The target was a DUF2750 domain-containing protein.

Target sequence: MGISSAHATAFYSEVAASKVIWTIRDAAGFPAPKSTSSGRAIPFWSSESRATLVVKNVSAYFGFKIVAISLDEFFARWIPGLENDGLLAGLNWSGERATGYDVLPGDLSRNLEAACHR

Starting nanobody, numbered sequentially along the chain: QVQLVESGGGLVQPGGSLRLSCAASGFTSPIQGMTWVRQAPGKGPEWIADIFEDGTIYRDDSTKGRFTISRDNAKNTLYLQMTSLKPEDTALYYCTADDSDSLYYLRDGPYRGPGTQVTVSS

Here is the predicted structure of the unmutated complex.
């Protein structure tokens, strides 16, 4: 079983419980690095500690700040914004290069809604 | 032509207050988001806070108890109210603005002003 799959599965249950999503930015904005597919993804984490590990340990993200997004804001603003700009969402990226499972924002929205109604 | 002009900086003693302004002009689309950033000598730029057209704010925890971001959409003007100033707040403060349709910024960056210097010294 892949570590990325376990982290992506944990994303939905953890966000459904906390109602908070975490991301990171620097002075230039929110990062959208290239995905392993043919697009770009903005990373999101289901806990502050997961995001903290990345900004502490991944050199590409040293100095980045952690931003909390309420689940209501995420549905109202981030999901439509990602769709409009053709961006993917990275879920709980981890490891030395901060990579992982990247999903379409529509799929992410549906999965989060399902998790919140369990 | 797009222009951002900051003002309100200066020399202030520790514990003092300043209000910075950033006047935006020349945008042909609504300004979606505006941001304050600072850069101290010899250091990289440091994000302070964002404010969006609808009033949504994201801000760095380290200054949120002392710095308050606001904007006047009618004037396309951004403000930063700074209180309890410390020597480590000494920096060039500048604003950025983004006229994209989304509520987030891509790394390749919005418009930026030249900045206003804040110096906190006794």
């Amino acid at each position: 079983m892949g570590i990325s799959s376990a982290h992506a599965t944990a994303f939905y249950s953890e966000v459904a419980a906390s109602k908070v999503i975490w991301t990171i930015r620097d002075a230039a904005g929110f990062p959208a690095p290239k995905s392993t597919s043919s697009g770009r993804a903005i990373p999101f984490w289901s806990s502050e500690s997961r995001a903290t590990l990345v900004v502490k340990n991944v050199s590409a993200y040293f100095g980045f700040k952690i931003v909390a997004i309420s689940l209501d804001e995420f549905f109202a603003r981030w999901i439509p914004g990602l769709e409009n700009d053709g961006l993917l969402a990275g879920l709980n990226w981890s490891g030395e290069r901060a990579t992982g499972y990247d999903v379409l924002p529509g799929d992410l929205s549906r999965n989060l809604e399902a998790a919140c109604h369990r | 032509q797009v222009q951002l002009v900051e003002s309100g900086g200066g020399l202030v003693q520790p514990g003092g207050s300043l209000r910075l302004s950033c006047a935006a002009s020349g945008f042909t689309s609504p300004i979606q988001g505006m941001t304050w950033v600072r850069q101290a000598p010899g250091k990289g730029p440091e994000w302070i806070a964002d404010i969006f057209e609808d009033g949504t704010i994201y801000r760095d925890d380290s200054t949120k108890g002392r710095f308050t971001i606001s904007r006047d959409n009618a004037k396309n003007t951004l403000y930063l109210q700074m209180t309890s100033l410390k020597p480590e707040d000494t920096a060039l403060y500048y604003c950025t603005a983004d006229d994209s349709d989304s509520l987030y910024y891509l790394r390749d960056g919005p418009y930026r002003g030249p900045g206003t210097q804040v110096t906190v010294s006794s």

All structures and binding effects here were computed, not measured, and could be mistaken.

The thing to know about Y105T, in the binder's CDR3 loop, is that it strengthened the predicted interaction with the target. The tyrosine had only grazed the target's loop residues A28, G29 and F30, and threonine did the same. The large ring was apparently dispensable, though the contacts did not explain the gain. This candidate became the parent sequence, the one used to build and judge further replacements.

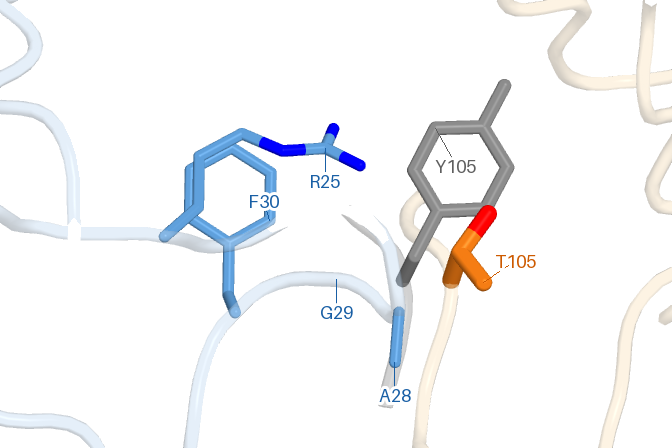
Y105T beside target residues R25, A28, G29 and F30, with the old side chain gray, the new one orange and the target's residues blue. Here and below, any dashes link polar atoms that lie close in one sampled model; only those that persist from model to model count as bonds in the text.

When Y104W was applied next door in CDR3, predicted binding stayed about flat. Tyrosine had rested against the target's I42, W78, G81 and D85, whereas the bulkier tryptophan lay against target A32. The binder's L103 picked up contacts with target G81, L82 and D85, while its R107 lost a salt bridge to target D26. Gains and losses may have cancelled, and the parent sequence was kept.

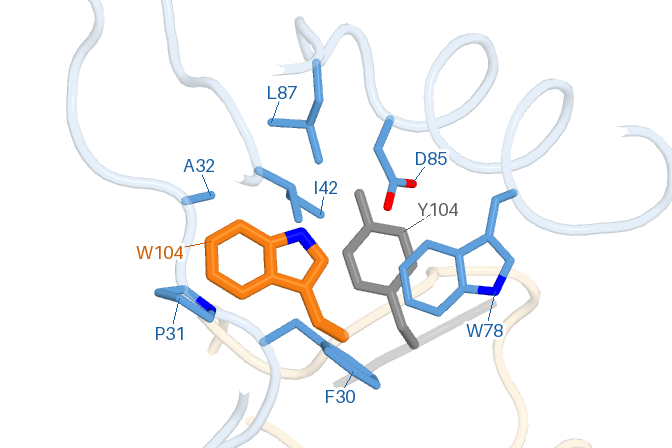
Y104W among target residues including A32, I42, W78 and D85.

Y104F yielded a binder that was predicted to grip the target more firmly than the parent sequence did. Phenylalanine kept the tyrosine's contacts with target I42, W78 and G81 and traded D85 for L82, while the binder's L103 settled against target G81. Dropping the hydroxyl probably suited this largely hydrophobic patch, without adding tryptophan's bulk. Y104F joined Y105T in the parent sequence.

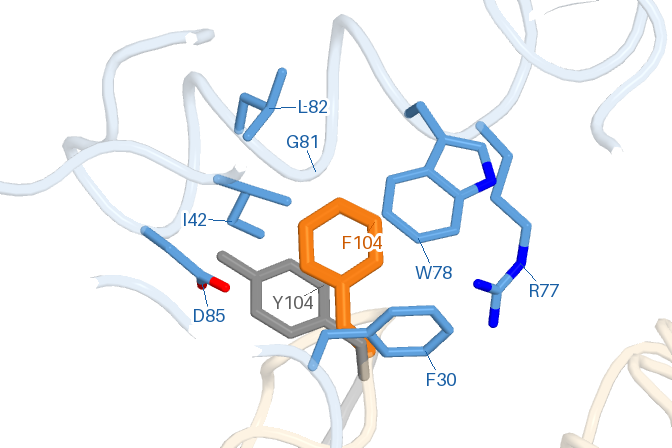
Y104F with target residues including I42, W78, G81, L82 and D85.

In the presence of F52D, a replacement in CDR2, modelled binding appeared greatly diminished. The phenylalanine had lain against R77, on a target helix. An aspartate might seem a natural partner for arginine, but this candidate could not be placed reliably on the target, so there were no new contacts to interpret. F52 stayed.

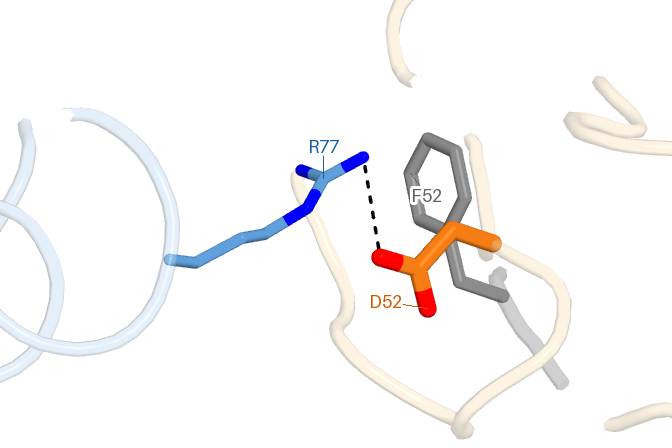
F52D next to the target's R77.

From what the model said, S102R in CDR3 likely diminished binding. Serine had made a hydrogen bond to the target's D85. Arginine touched D85 but formed no salt bridge despite its opposite charge, and the binder's R107 lost contact with target A28. A short hydroxyl side chain seemed better placed to engage this aspartate, and serine was retained.

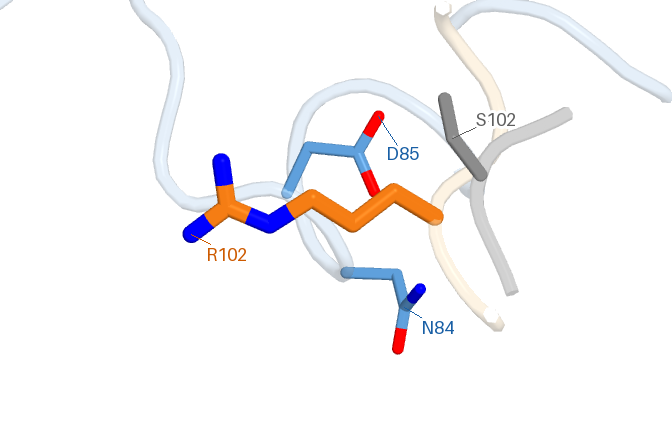
S102R alongside target residues N84 and D85.

With T56R made in CDR2, binding was predicted to be far poorer. Threonine had leaned on the target's R77. Arginine kept that contact and reached target E73 to form a salt bridge, but it also brought its positive charge close to that of R77. Repulsion plausibly outweighed the new pairing, and the candidate was dropped.

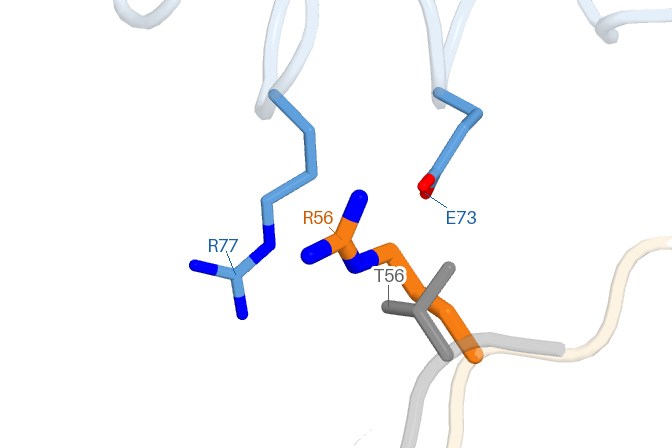
T56R with the target's E73 and R77.

The thing to know about F52T is that it weakened the computed interaction. Threonine still touched the target's R77, as the CDR2 phenylalanine had. A small side chain, however, cannot offer the broad aromatic face that arginine often favors, which may account for the difference. The parent sequence was unchanged.

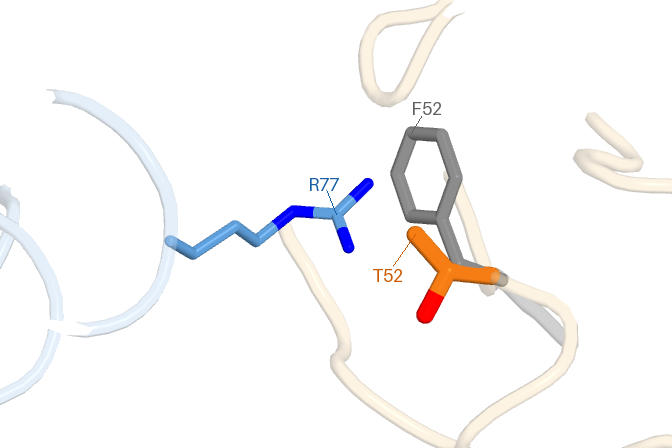
F52T beside target residue R77.

When F52W was applied to the binder, predicted binding went down. Tryptophan preserved the contact with target R77, but the binder's T56 lost its own contact with that arginine. Being aromatic was evidently not enough, and the larger ring may have disturbed the arrangement of CDR2 around R77. Phenylalanine remained in place.

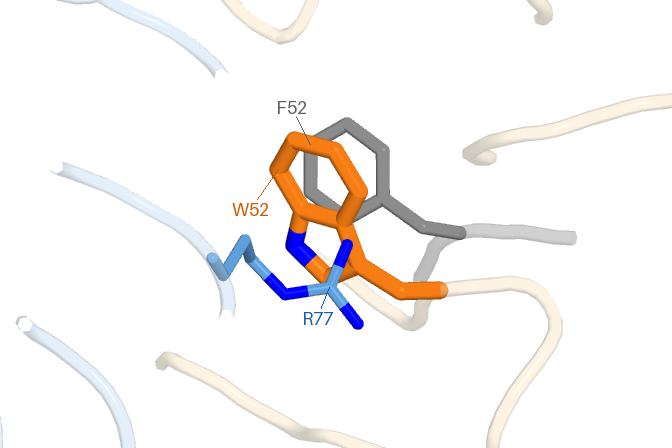
F52W and the target's R77.

L103F, in CDR3, yielded a binder expected to grip much less firmly than the parent sequence. Both side chains lay against target R77 and G81, but the residue's backbone hydrogen bond switched from target R77 to D85. The binder's F104 gained contact with target F30 and its own backbone bond to D85. Meanwhile binder S102 lost its hydrogen bond to D85, and binder Y58 lost packing against target E73. The ring seemed to push the loop into a less favorable position, and leucine was kept.

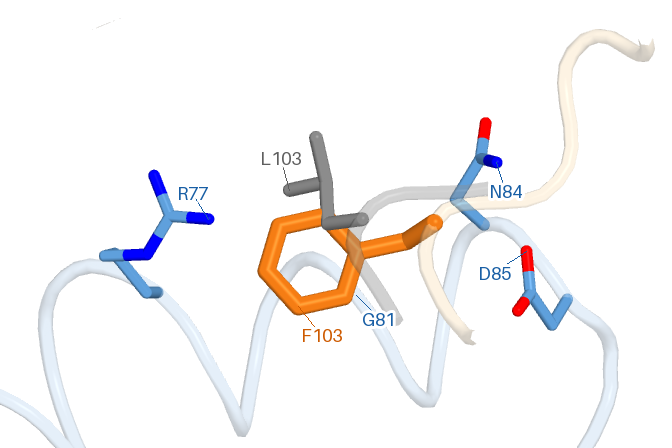
L103F among target residues R77, G81, N84 and D85.

In the presence of T105S, predicted binding appeared diminished. In the current parent sequence, the backbone of T105 was hydrogen-bonded to that of target F30. Serine lost this bond and only brushed target A28, G29 and D85. New contacts from binder F104 to target D85 and from binder L106 to target A32 did not make up for the change. Threonine's branched side chain may have helped hold CDR3 in shape, and it stayed.

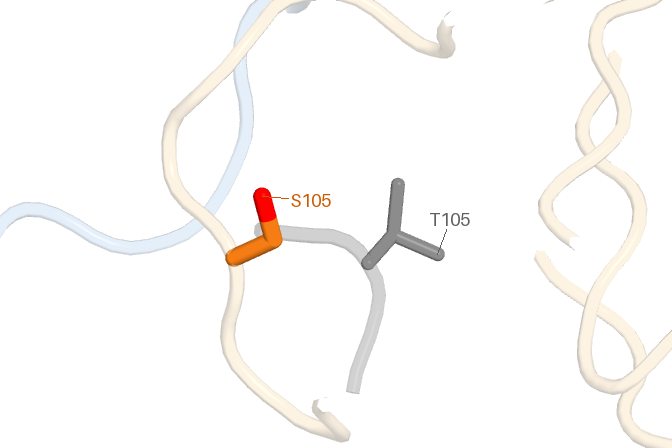
T105S, with the old binder laid onto the new pose and no target residue near enough to be drawn.

According to the model, D54T in CDR2 likely diminished binding. Aspartate had formed a salt bridge with target R77, while threonine found no lasting partner. The binder's T56 swapped its contact with R77 for a hydrogen bond to target E73, its Y58 reached target I69, and its R107 left target A28. Losing the charge pair was the simplest explanation, and D54 was retained.

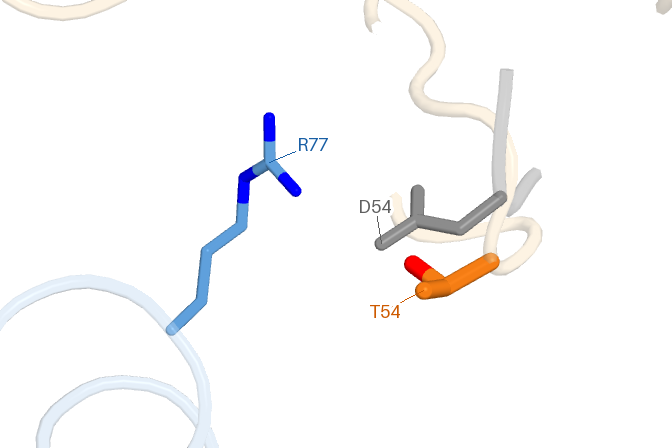
D54T near target residue R77.

With R107F made in CDR3, modelled binding was far poorer. Arginine had formed a salt bridge with the target's D26 and lain along its A28 and G29. Phenylalanine merely skimmed A28, and in CDR2 the binder's T56 and Y58 lost packing against target R77 and E73, respectively. This acidic stretch of target loop seemed to suit a long, positive side chain much better than a neutral ring. The candidate was set aside.

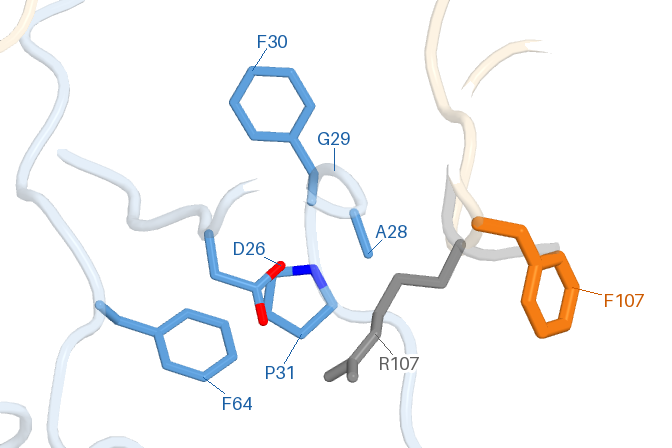
R107F with target residues including D26, A28, G29 and P31.

The thing to know about T56Q is that it weakened the predicted interaction. Where threonine had touched target R77, the longer glutamine lay against target E73, and the binder's Y58 lost its packing there. Glutamine carries no charge, so this result suggested that length was a liability at position 56 even without repulsion. The parent sequence stood.

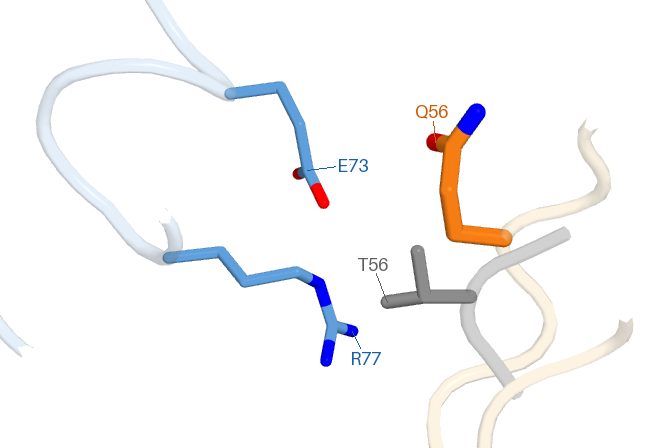
T56Q beside target residues E73 and R77.

When D54K was applied, computed binding went down sharply. The salt bridge to target R77 disappeared, and lysine made no stable contact in its place. Binder T56 shifted from R77 to a hydrogen bond with target E73, where binder Y58 lost packing. Reversing the charge cost more than removing it had, consistent with a preference for an acid near the target's arginine. Aspartate stayed.

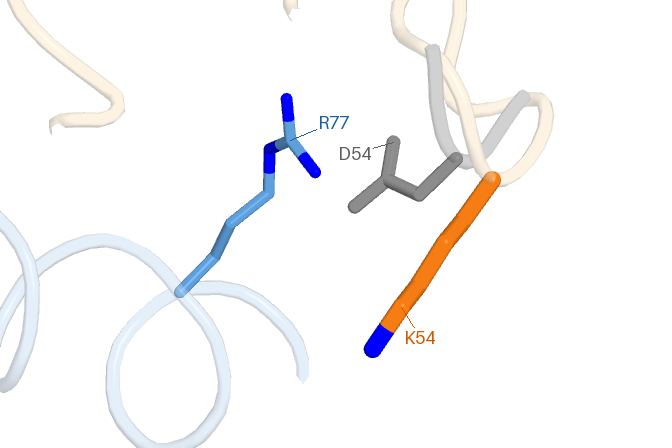
D54K with the target's R77.

Y58L, in CDR2, yielded a binder predicted to hold the target less firmly than the parent sequence. Tyrosine had nestled against target V67, E73 and W78, hydrogen-bonding to both E73 and W78. Leucine retained only the contact with V67. The site appeared to use both the reach of the ring and its polar tip, neither of which leucine could supply, and the replacement was not kept.

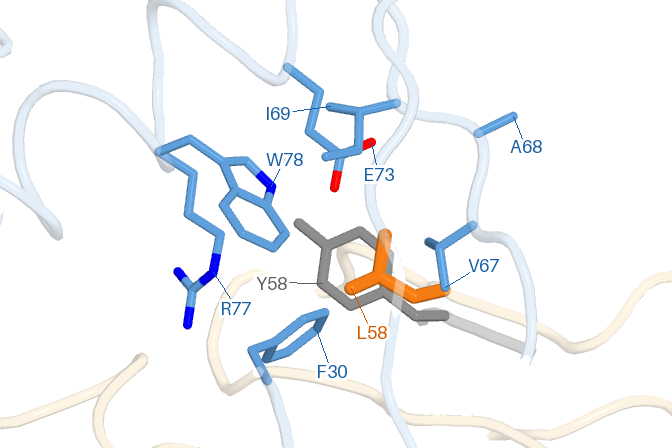
Y58L among target residues including V67, I69, E73 and W78.

In the presence of T56S, modelled binding appeared enhanced. Serine stayed against target R77 and made a hydrogen bond to it, which threonine had done in the starting nanobody but not in the current parent sequence. Binder L103 lost its packing against R77 while keeping its backbone bond. Removing a methyl group may have let the hydroxyl aim better at the arginine. T56S was carried forward with Y104F and Y105T.

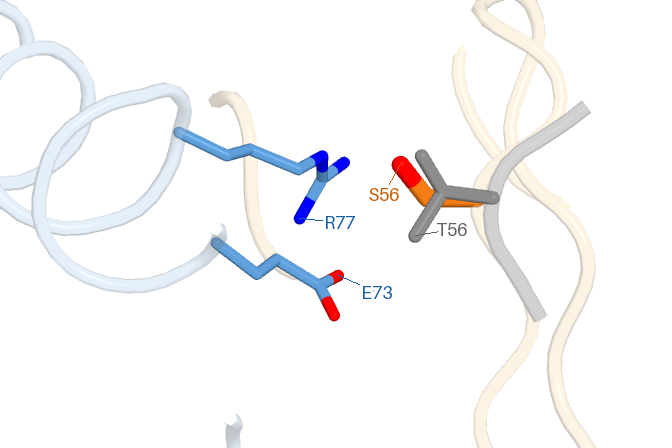
T56S alongside the target's E73 and R77.

From what the model said, L103Q in CDR3 likely diminished binding. Glutamine kept leucine's backbone hydrogen bond to target R77 and its contact with target G81, and it added a backbone bond to target D85 and contact with target N84. In the framework, binder E46 lost packing against target K65. The contacts did not clearly explain the decline, although partly burying a polar amide can be costly. Leucine remained.

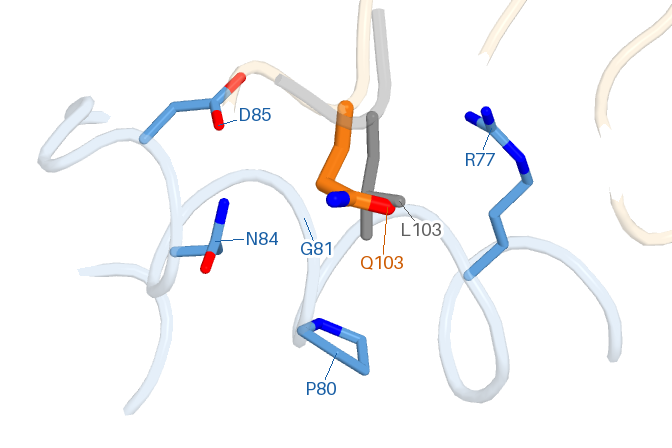
L103Q with target residues R77, P80, G81, N84 and D85.

With S56V made in CDR2, binding was expected to be far poorer. Valine has no hydroxyl, so the hydrogen bond to target R77 vanished, leaving only glancing contact with target E73 and R77. In CDR3, the backbone bonds from L103 to target R77 and from T105 to target F30 also went. Binder L103, F104 and D108 gained contacts with target R77, L87 and A28, respectively, but these apparently could not replace the lost hydrogen bonds. Serine was kept.

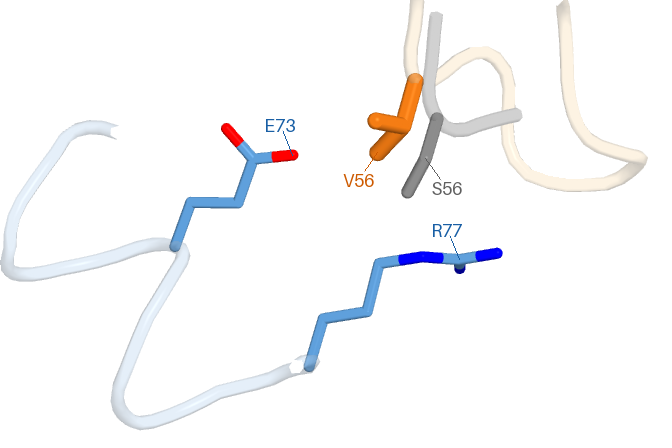
S56V next to target residues E73 and R77.

The best design overall was T56S+Y104F+Y105T. Its predicted binding was far better than that of the starting nanobody, and its interface was modelled with moderate confidence.

Final sequence: QVQLVESGGGLVQPGGSLRLSCAASGFTSPIQGMTWVRQAPGKGPEWIADIFEDGSIYRDDSTKGRFTISRDNAKNTLYLQMTSLKPEDTALYYCTADDSDSLFTLRDGPYRGPGTQVTVSS

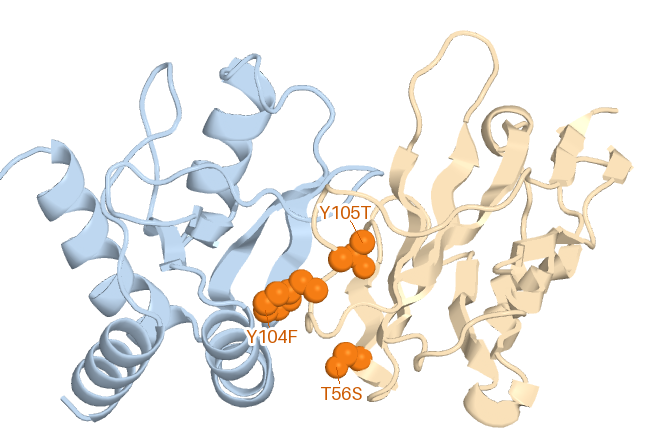
The whole final complex, with the target pale blue, the binder pale orange and the side chains that differ from the start shown as orange spheres.

The predictions favored a binder whose CDR2 surrounded the target's R77 with complementary chemistry: phenylalanine at 52, a negative charge at 54, and a small hydroxyl side chain at 56, preferably serine. Nearby, tyrosine at 58 combined packing with hydrogen bonds to target E73 and W78. The binder's E46 and D60 paired with target K65, its D50 paired with target R25, and its W47 lay against target R25, K65 and V67, although no candidate tested those positions.

In CDR3, the predictions favored serine at 102 to bond with target D85, leucine at 103 against the target helix, and phenylalanine at 104 for the hydrophobic patch around target I42, W78 and L82. Along the target's loop, they favored threonine at 105, its backbone bonded to F30, and arginine at 107, paired with D26.

The things to avoid were positive charge at binder positions 54 and 56, a long or purely hydrophobic side chain at 56, extra bulk at 52 or 103, and loss of the ring at 52 or 58 or of the charge at 107. New contacts alone were a poor guide, since several candidates gained them and still lost predicted binding. This target was best served by small changes in side chain size and polarity that left its salt bridges and hydrogen bonds intact.